The starting design was an 89-residue minibinder modelled against an MPN domain-containing protein from Bacteroidota, with its second helix lying across a largely hydrophobic, helical surface of the target.

Target sequence: MKRKRVNNLLKSENLSEVELSYKYKAKPSSLPQITCSGDAYNLLLSIWQMDKIEYIEEFIVLLLNRSNRVLGWTKVSSGGVSGTVADPRIIFQTALLSNASGIILAHNHPSGNIYPSEPDIQLTKKMKEAGKVLEIPVLDHIIITSENYYSFADEGKL

Starting binder sequence: MSASLPRLTPEQLEAKIEALARELRVKIITPLRDLTRFELQLALIELVGVRVAGGSEPDQDVTIDVEDGYLYLTIGDEVYVTPAEERRR

Backbone model:
Amino acid sequence: MKRKRVNNLLKSENLSEVELSYKYKAKPSSLPQITCSGDAYNLLLSIWQMDKIEYIEEFIVLLLNRSNRVLGWTKVSSGGVSGTVADPRIIFQTALLSNASGIILAHNHPSGNIYPSEPDIQLTKKMKEAGKVLEIPVLDHIIITSENYYSFADEGKL
Amino acid sequence: MSASLPRLTPEQLEAKIEALARELRVKIITPLRDLTRFELQLALIELVGVRVAGGSEPDQDVTIDVEDGYLYLTIGDEVYVTPAEERRR
């Protein structure tokens, strides 16, 4: 979806209002480190609103430094309101402002089905291509449920 | 996981912006050398967003203006606005 006129955009859609949902305040060596998809899944479970994971689809982006430690995370969307929930401009602007060197995409399937839909696959391709141009790679896309997960990287689909 | 690449230089950012503009069949008429490295990164992100959205009408000019802490990227009659001040940690 294209941006609205400047006046409307400056009021409610100003990107200065798109900040990290959480920033870890630990020393760099104490930041959560992601070495495998399981590490990412465990961190995401600790972040996710578990009472809503079976009811509401949410999209979270983990922001990583060059040592694959998590600087913070941001919730990009909540629920199925419009068709344009993951705007690459917002995601990569957030990564830029956070000095992230890479990102991990994550969302839940309330149904419990861990396998990616065709829209999930297309989103992953779009974000991977954007990250390649910007040299802020998408390191994985993790689909979670309360009991399991799917990793695009592990399955060779990234 | 693969290691991160070194941060892009202004020259590398300008080259990526020009390459993406050629792909989108638009022309950057603003002198890119007048933009800071941070402003070039923001402009590149906006153009990536245009590509992801399916591109723009061909043969349109792109201008990039920075005013009052915002970057304005204009393609034809569309304006994309983003904050252009680095936030302190």
């Amino acid at each position: 979806m294209k941006r609205k006129r400047v006046n409307n955009l400056l009021k409610s859609e100003n990107l200065s209002e798109v900040e990290l949902s959480y920033k870890y305040k630990a020393k760099p060596s104490s930041l959560p480190q992601i070495t495998c998809s399981g590490d990412a899944y465990n961190l995401l479970l600790s972040i996710w609103q578990m009472d809503k994971i079976e009811y509401i689809e949410e999209f979270i982006v983990l922001l990583l430094n060059r040592s694959n430690r998590v600087l913070g995370w941001t919730k990009v969307s909540s629920g199925g309101v419009s068709g344009t929930v993951a705007d690459p401009r917002i995601i990569f602007q957030t990564a830029l402002l956070s000095n992230a060197s890479g990102i991990i995409l994550a969302h839940n399937h309330p149904s419990g089905n861990i396998y990616p839909s065709e829209p999930d696959i297309q989103l992953t391709k779009k974000m991977k291509e954007a990250g390649k141009v910007l040299e802020i790679p998408v390191l994985d896309h993790i689909i979670i449920t309360s009991e399991n997960y799917y990793s695009f990287a592990d399955e060779g689909k990234l | 996981m693969s290691a991160s690449l070194p941060r892009l230089t202004p020259e590398q950012l300008e080259a990526k912006i020009e390459a993406l503009a050629r792909e989108l069949r638009v022309k950057i008429i603003t002198p890119l050398r007048d933009l800071t490295r941070f402003e070039l990164q923001l402009a590149l992100i906006e153009l990536v967003g245009v590509r992801v959205a399916g591109g723009s009408e061909p043969d349109q000019d792109v201008t990039i203006d920075v005013e009052d802490g915002y970057l304005y990227l204009t393609i034809g009659d569309e304006v994309y606005v983003t904050p252009a001040e680095e936030r302190r940690r």

Along binder helix 2, F38, Q41, L42 and I45 gathered around target L96, while L44 and V48 rested against target V133 and L134. Binder E46 formed a salt bridge with target R89, and K16, in helix 1, formed another with target E135. The binder's N-terminal loop and third strand added contacts on the periphery.

All structures and outcomes were computed, so each comparison reflected a model's judgement of the interface and not a laboratory measurement. Each trial introduced one mutation into the parent sequence, meaning the best design up to that point.

In trial 1, R7E strengthened predicted binding. The original arginine, in the binder's N-terminal loop, had hydrogen-bonded to target N99, whereas the glutamate formed a salt bridge with target R66. The pose shifted, and binder L5 gained a contact with target L96 and a backbone-to-backbone hydrogen bond with target L134. Binder S4 also reached target S101, while binder L42 left target L96. An acidic side chain probably suited the neighbourhood of R66 better than a basic one and helped seat the loop. R7E was carried forward.

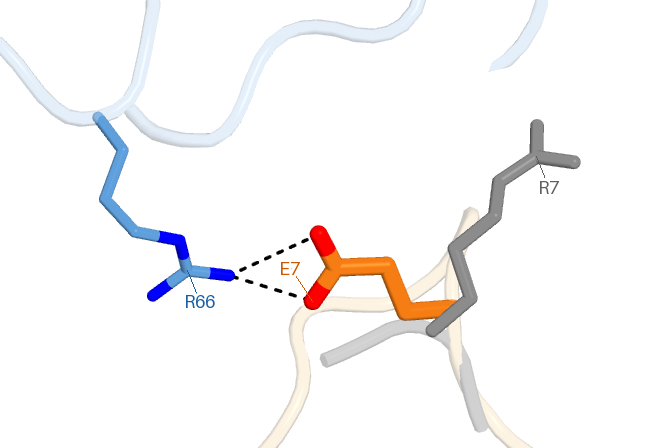
R7E near target R66, with the old binder laid onto the new pose; close-ups show the old side chain in gray, the new one in orange and target residues in blue. Throughout, dashed lines are the polar contacts of just the one model drawn; a bond that most other predictions lack is treated as absent in the text.

Trial 2, E78R, left predicted binding about the same. Neither side chain at this position in binder strand 3 made a steady contact with the target, which probably explained why reversing the charge mattered so little. The pose moved and binder P6 met target I136, but the parent sequence was retained.

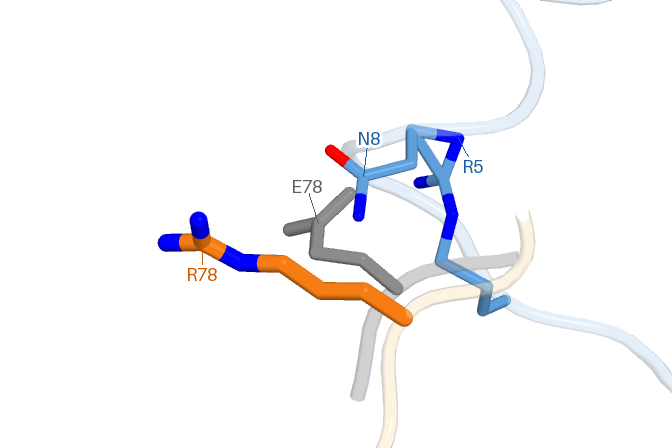
E78R with target R5 and N8, the old binder superimposed on the new pose.

With K16M in trial 3, predicted affinity fell sharply. The lysine in helix 1 had lain against target E135, paired with its charge and donated a hydrogen bond to the backbone of target V133. Methionine offered a similarly flexible chain without the charged amino group needed for either polar interaction. That loss may have contributed, but the variant could not be placed reliably on the target, so its contacts were unknown. The mutation was discarded.

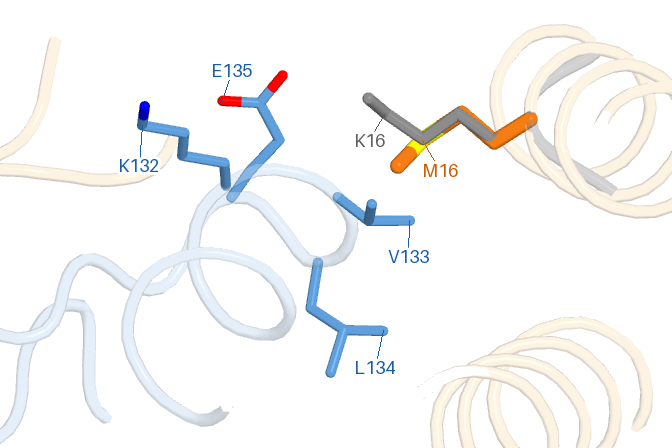
K16M laid onto the parent's pose, beside target K132, V133, L134 and E135.

Trial 4 tested K16Y, which scored far below the parent sequence. Again, no dependable bound arrangement emerged. Tyrosine could in principle donate a hydrogen bond, but its bulky, neutral ring could not replace the salt bridge to target E135. The two substitutions together suggested that this position favored lysine's charge or shape, and K16 was kept.

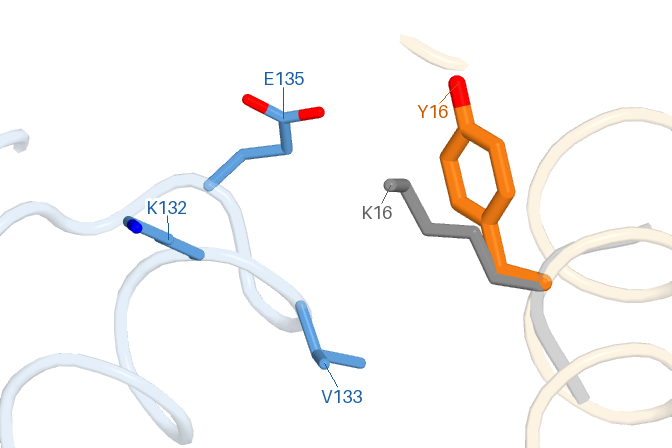
K16Y laid onto the parent's pose, beside target K132, V133 and E135.

E46W, in trial 5, was predicted to diminish binding. The glutamate in helix 2 had lain against target R89, forming a salt bridge with it and a hydrogen bond with target Q93. In an altered pose, tryptophan still touched R89 but made neither polar interaction. A large aromatic surface apparently did not compensate for the missing carboxylate, and the mutation was dropped.

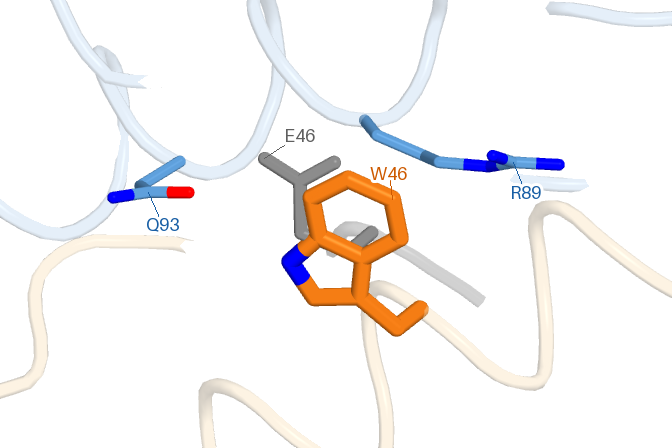
E46W with target R89 and Q93.

In trial 6, L5I made predicted binding much weaker. The leucine in the N-terminal loop had nestled among target L96, L134 and I136, with its backbone hydrogen-bonded to that of L134. Isoleucine only grazed target E135. As the pose changed, binder S4 lost target S101 and binder P6 lost target N99. Because the two side chains are isomers, shape was the likely cause: branching next to the backbone may have kept the loop from fitting this patch. L5 was retained.

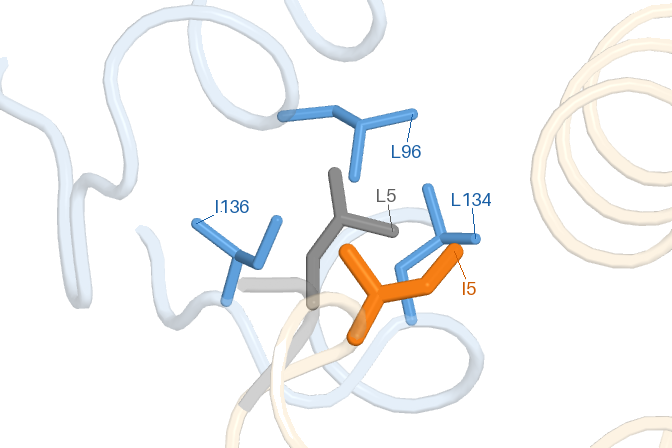
L5I with target L96, L134 and I136.

Trial 7 introduced L8M, and predicted affinity rose. Leucine at this loop position had only brushed target E135, whereas methionine lay against both E135 and target L134. Its longer, unbranched chain probably reached the surface more easily. The pose adjusted, bringing binder P6 to target I136 and binder V52 to target A130. Packing was lost between binder S4 and target S101, binder K16 and target E135, and binder I45 and target F92. L8M joined R7E in the parent sequence.

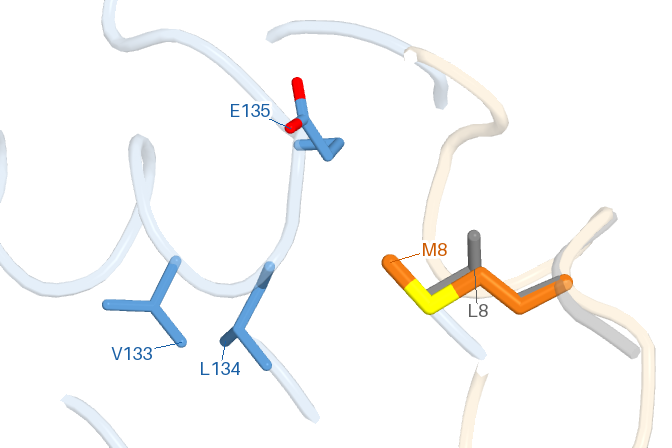
L8M with target V133, L134 and E135.

R51Q, in trial 8, scored about level with the parent sequence. The arginine in helix 2 had formed a salt bridge with target E129, while glutamine made only glancing contact with target E129, A130 and V133. Binder I45 regained target F92, and binder V52 lost target A130. The salt bridge seemed to add little overall, as often happens when water competes for charged groups. The mutation was not adopted.

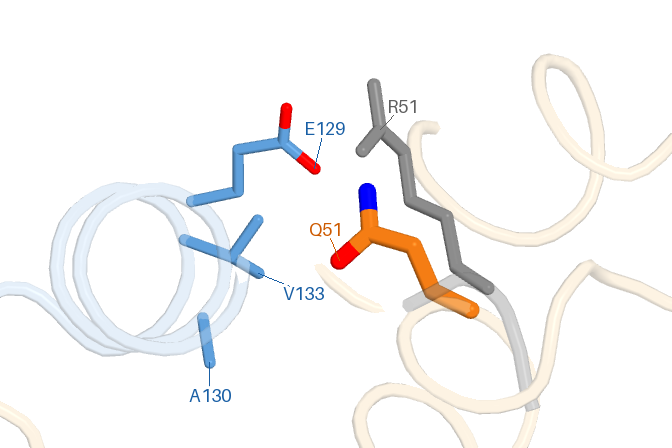
R51Q with target E129, A130 and V133.

In trial 9, S4P made the design far less likely to bind, by the model. Serine had rested on target E135, but proline met target R66 in a shifted pose. The neighbouring binder L5 lost its backbone hydrogen bond and its packing against target L134 and I136. Added contacts from binder L44 to target V133 and from binder I45 to target F92 did not compensate. Proline's ring restricts the backbone and may have excluded the loop conformation that seated L5. S4 was kept.

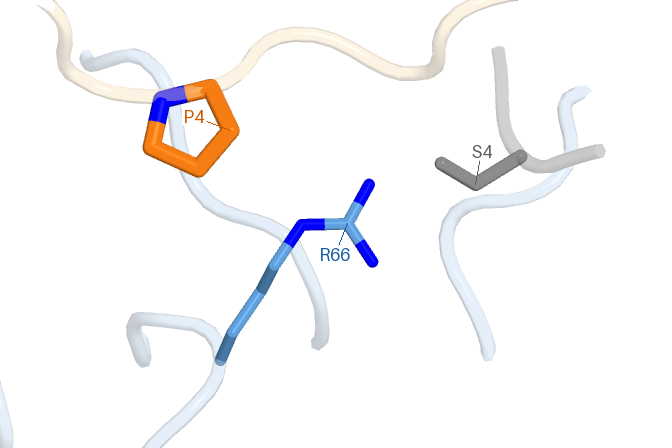
S4P near target R66, the old binder superimposed on the new pose.

Trial 10, Q41L, was predicted to diminish binding greatly. Both side chains at this helix 2 position touched target L96, so the local contacts did not explain the result. The pose changed, however, and the loop lost the backbone bond from binder L5 to target L134, along with the contacts of binder P6 with target I136 and binder M8 with target L134. Glutamine may have supported the loop's placement indirectly. The parent sequence stayed as it was.

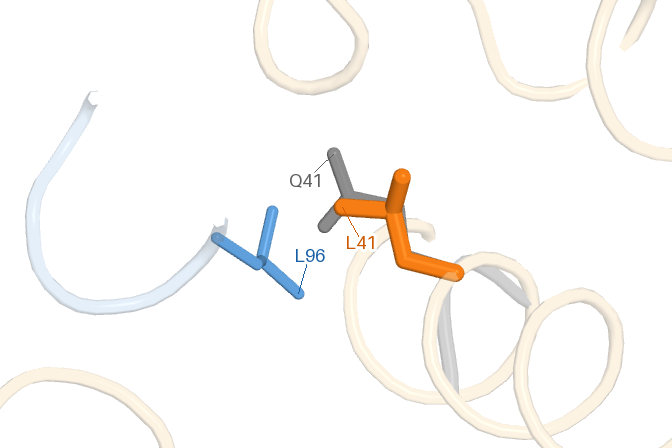
Q41L beside target L96, the old binder superimposed on the new pose.

With P6V in trial 11, predicted affinity was essentially unchanged. Valine preserved this loop position's contacts with target L96 and N99, though not with target I136. Binder I45 gained target F92, binder M8 lost target L134, and binder K16 lost its hydrogen bond and salt bridge, while L5 kept its contacts. This tolerance suggested that the missing polar bonds alone did not account for the effects of K16M and K16Y. P6V was not carried forward.

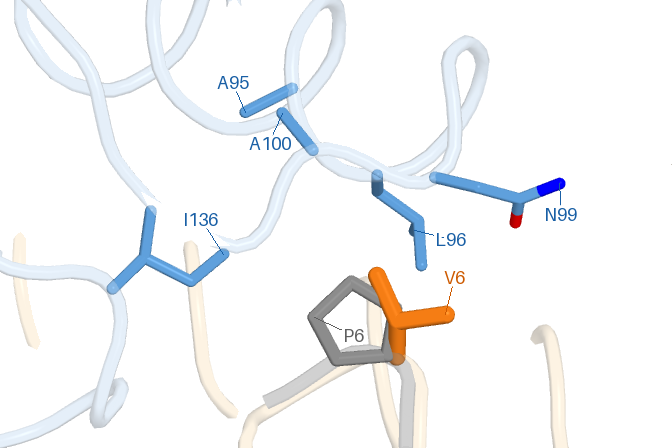
P6V with target A95, L96, N99, A100 and I136.

E7V, in trial 12, scored far below the parent sequence. The salt bridge to target R66 disappeared, and valine found no stable partner. In the resulting pose, binder L5 moved from target L96 and L134 to target R66 and lost its backbone hydrogen bond, although binder L44 and I45 gained contacts. With glutamate now favored over both arginine and valine, its negative charge appeared to hold the loop in register. E7 was retained.

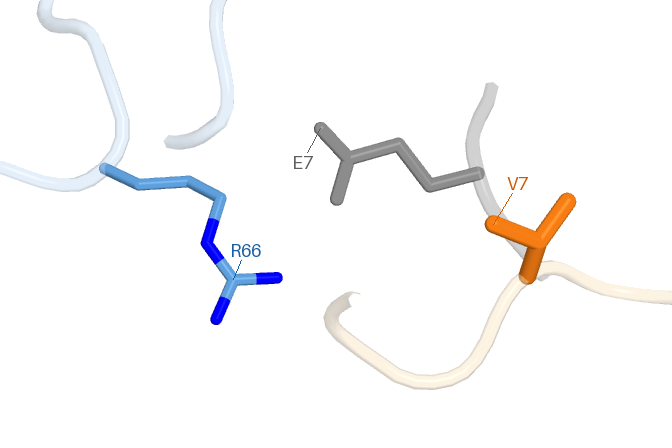
E7V near target R66.

Trial 13 tested I45H, and predicted binding was far weaker. Isoleucine had occupied the middle of the helix 2 interface, touching target R89, Q93, L96 and L134. The model gave no trustworthy placement for the variant, so new contacts could not be assessed. A flat, polar imidazole was plausibly a poor substitute for an aliphatic side chain against the two target leucines. The mutation was discarded.

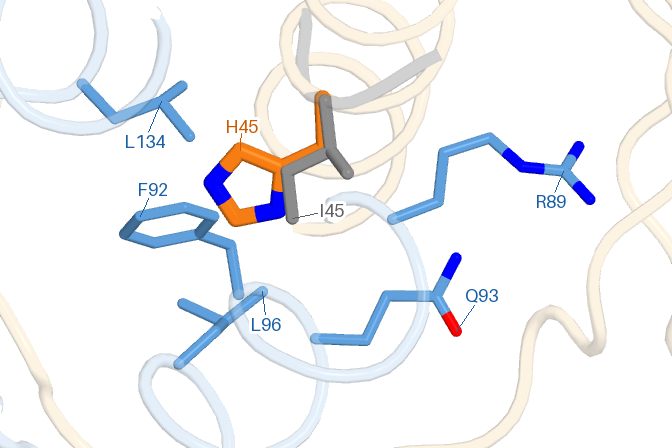
I45H laid onto the parent's pose, among target R89, F92, Q93, L96 and L134.

In trial 14, L5M caused a steep fall in predicted affinity. The leucine's hydrophobic contacts and backbone bond to target L134 gave way to a hydrogen bond between the methionine's backbone and target R66. The pose shifted and binder P6 lost target L96, N99 and I136, while binder K16, L44 and I45 picked up packing. Together with L5I, this implied that the site favored leucine's particular shape over hydrophobicity alone. L5 was kept.

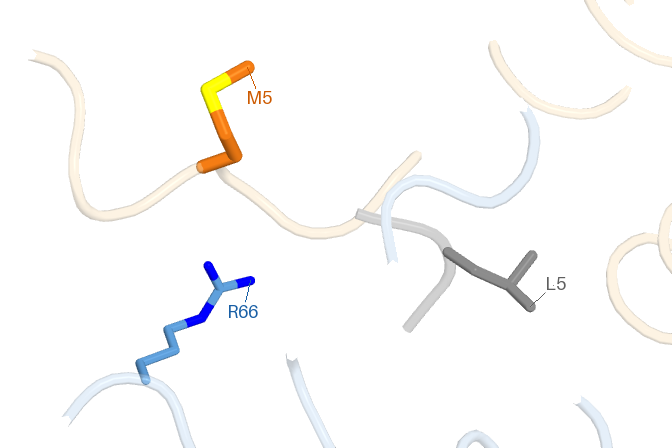
L5M near target R66, the old binder superimposed on the new pose.

E85K, in trial 15, made no appreciable difference to predicted binding. Neither glutamate nor lysine engaged the target consistently from this position in the binder's C-terminal loop, so the charge probably had little bearing on the interface. The parent sequence was unchanged.

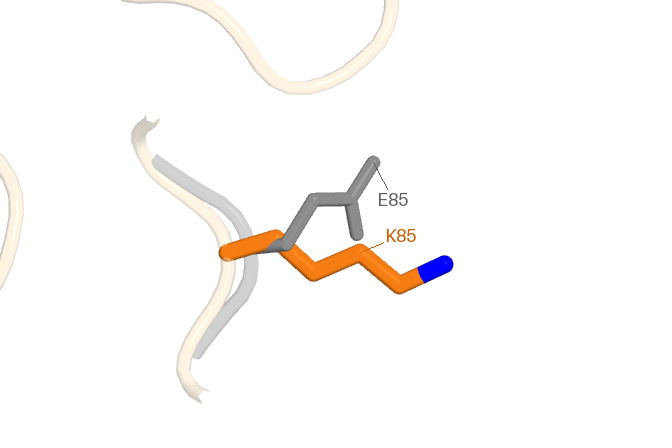
E85K with the old binder superimposed on the new pose and no target residue near enough to draw.

The best design overall carried R7E and L8M. Its predicted binding was much stronger than that of the starting design, and its interface was modelled with confidence.

Final binder sequence: MSASLPEMTPEQLEAKIEALARELRVKIITPLRDLTRFELQLALIELVGVRVAGGSEPDQDVTIDVEDGYLYLTIGDEVYVTPAEERRR

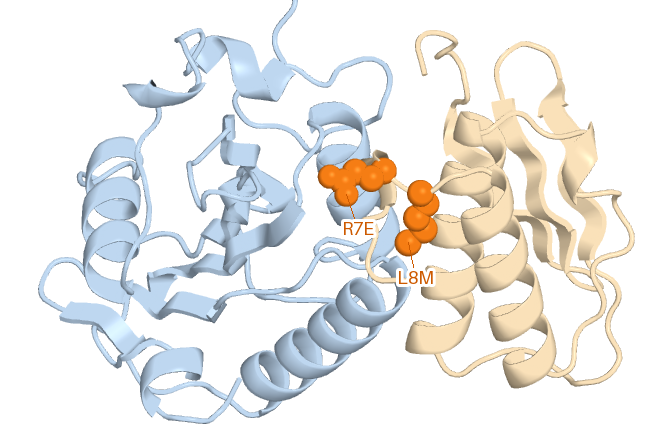
The whole final complex, with the target in pale blue, the binder in pale orange and the side chains introduced by R7E and L8M as orange spheres.

Overall, the predictions favored a binder that covered the hydrophobic patch around target L96, L134 and I136 with both a helix and a closely fitted loop. In the loop, they favored leucine at position 5, an acidic residue at 7 facing target R66, and methionine at 8 reaching target L134 and E135. The backbone hydrogen bond between binder L5 and target L134 marked this arrangement, and every variant seen to lose it scored far below its parent. On the binder's helices, the preferred residues were aliphatic I45 at the centre, acidic E46 opposite target R89 and Q93, glutamine at 41 and lysine at 16, although the reasons for the last two remained uncertain. Binder F38, L44, V48 and V52 supplied further hydrophobic contact but were not varied.

The model tolerated valine at binder position 6, glutamine at 51 and charge reversals at 78 and 85, without benefit. The changes it disfavored were proline at 4, isoleucine or methionine at 5, leucine at 41, histidine at 45, and replacement of the charged residues at 7, 16 and 46 with neutral, more hydrophobic ones. Even beside a hydrophobic patch, the predictions favored matched shape and charge over added hydrophobicity.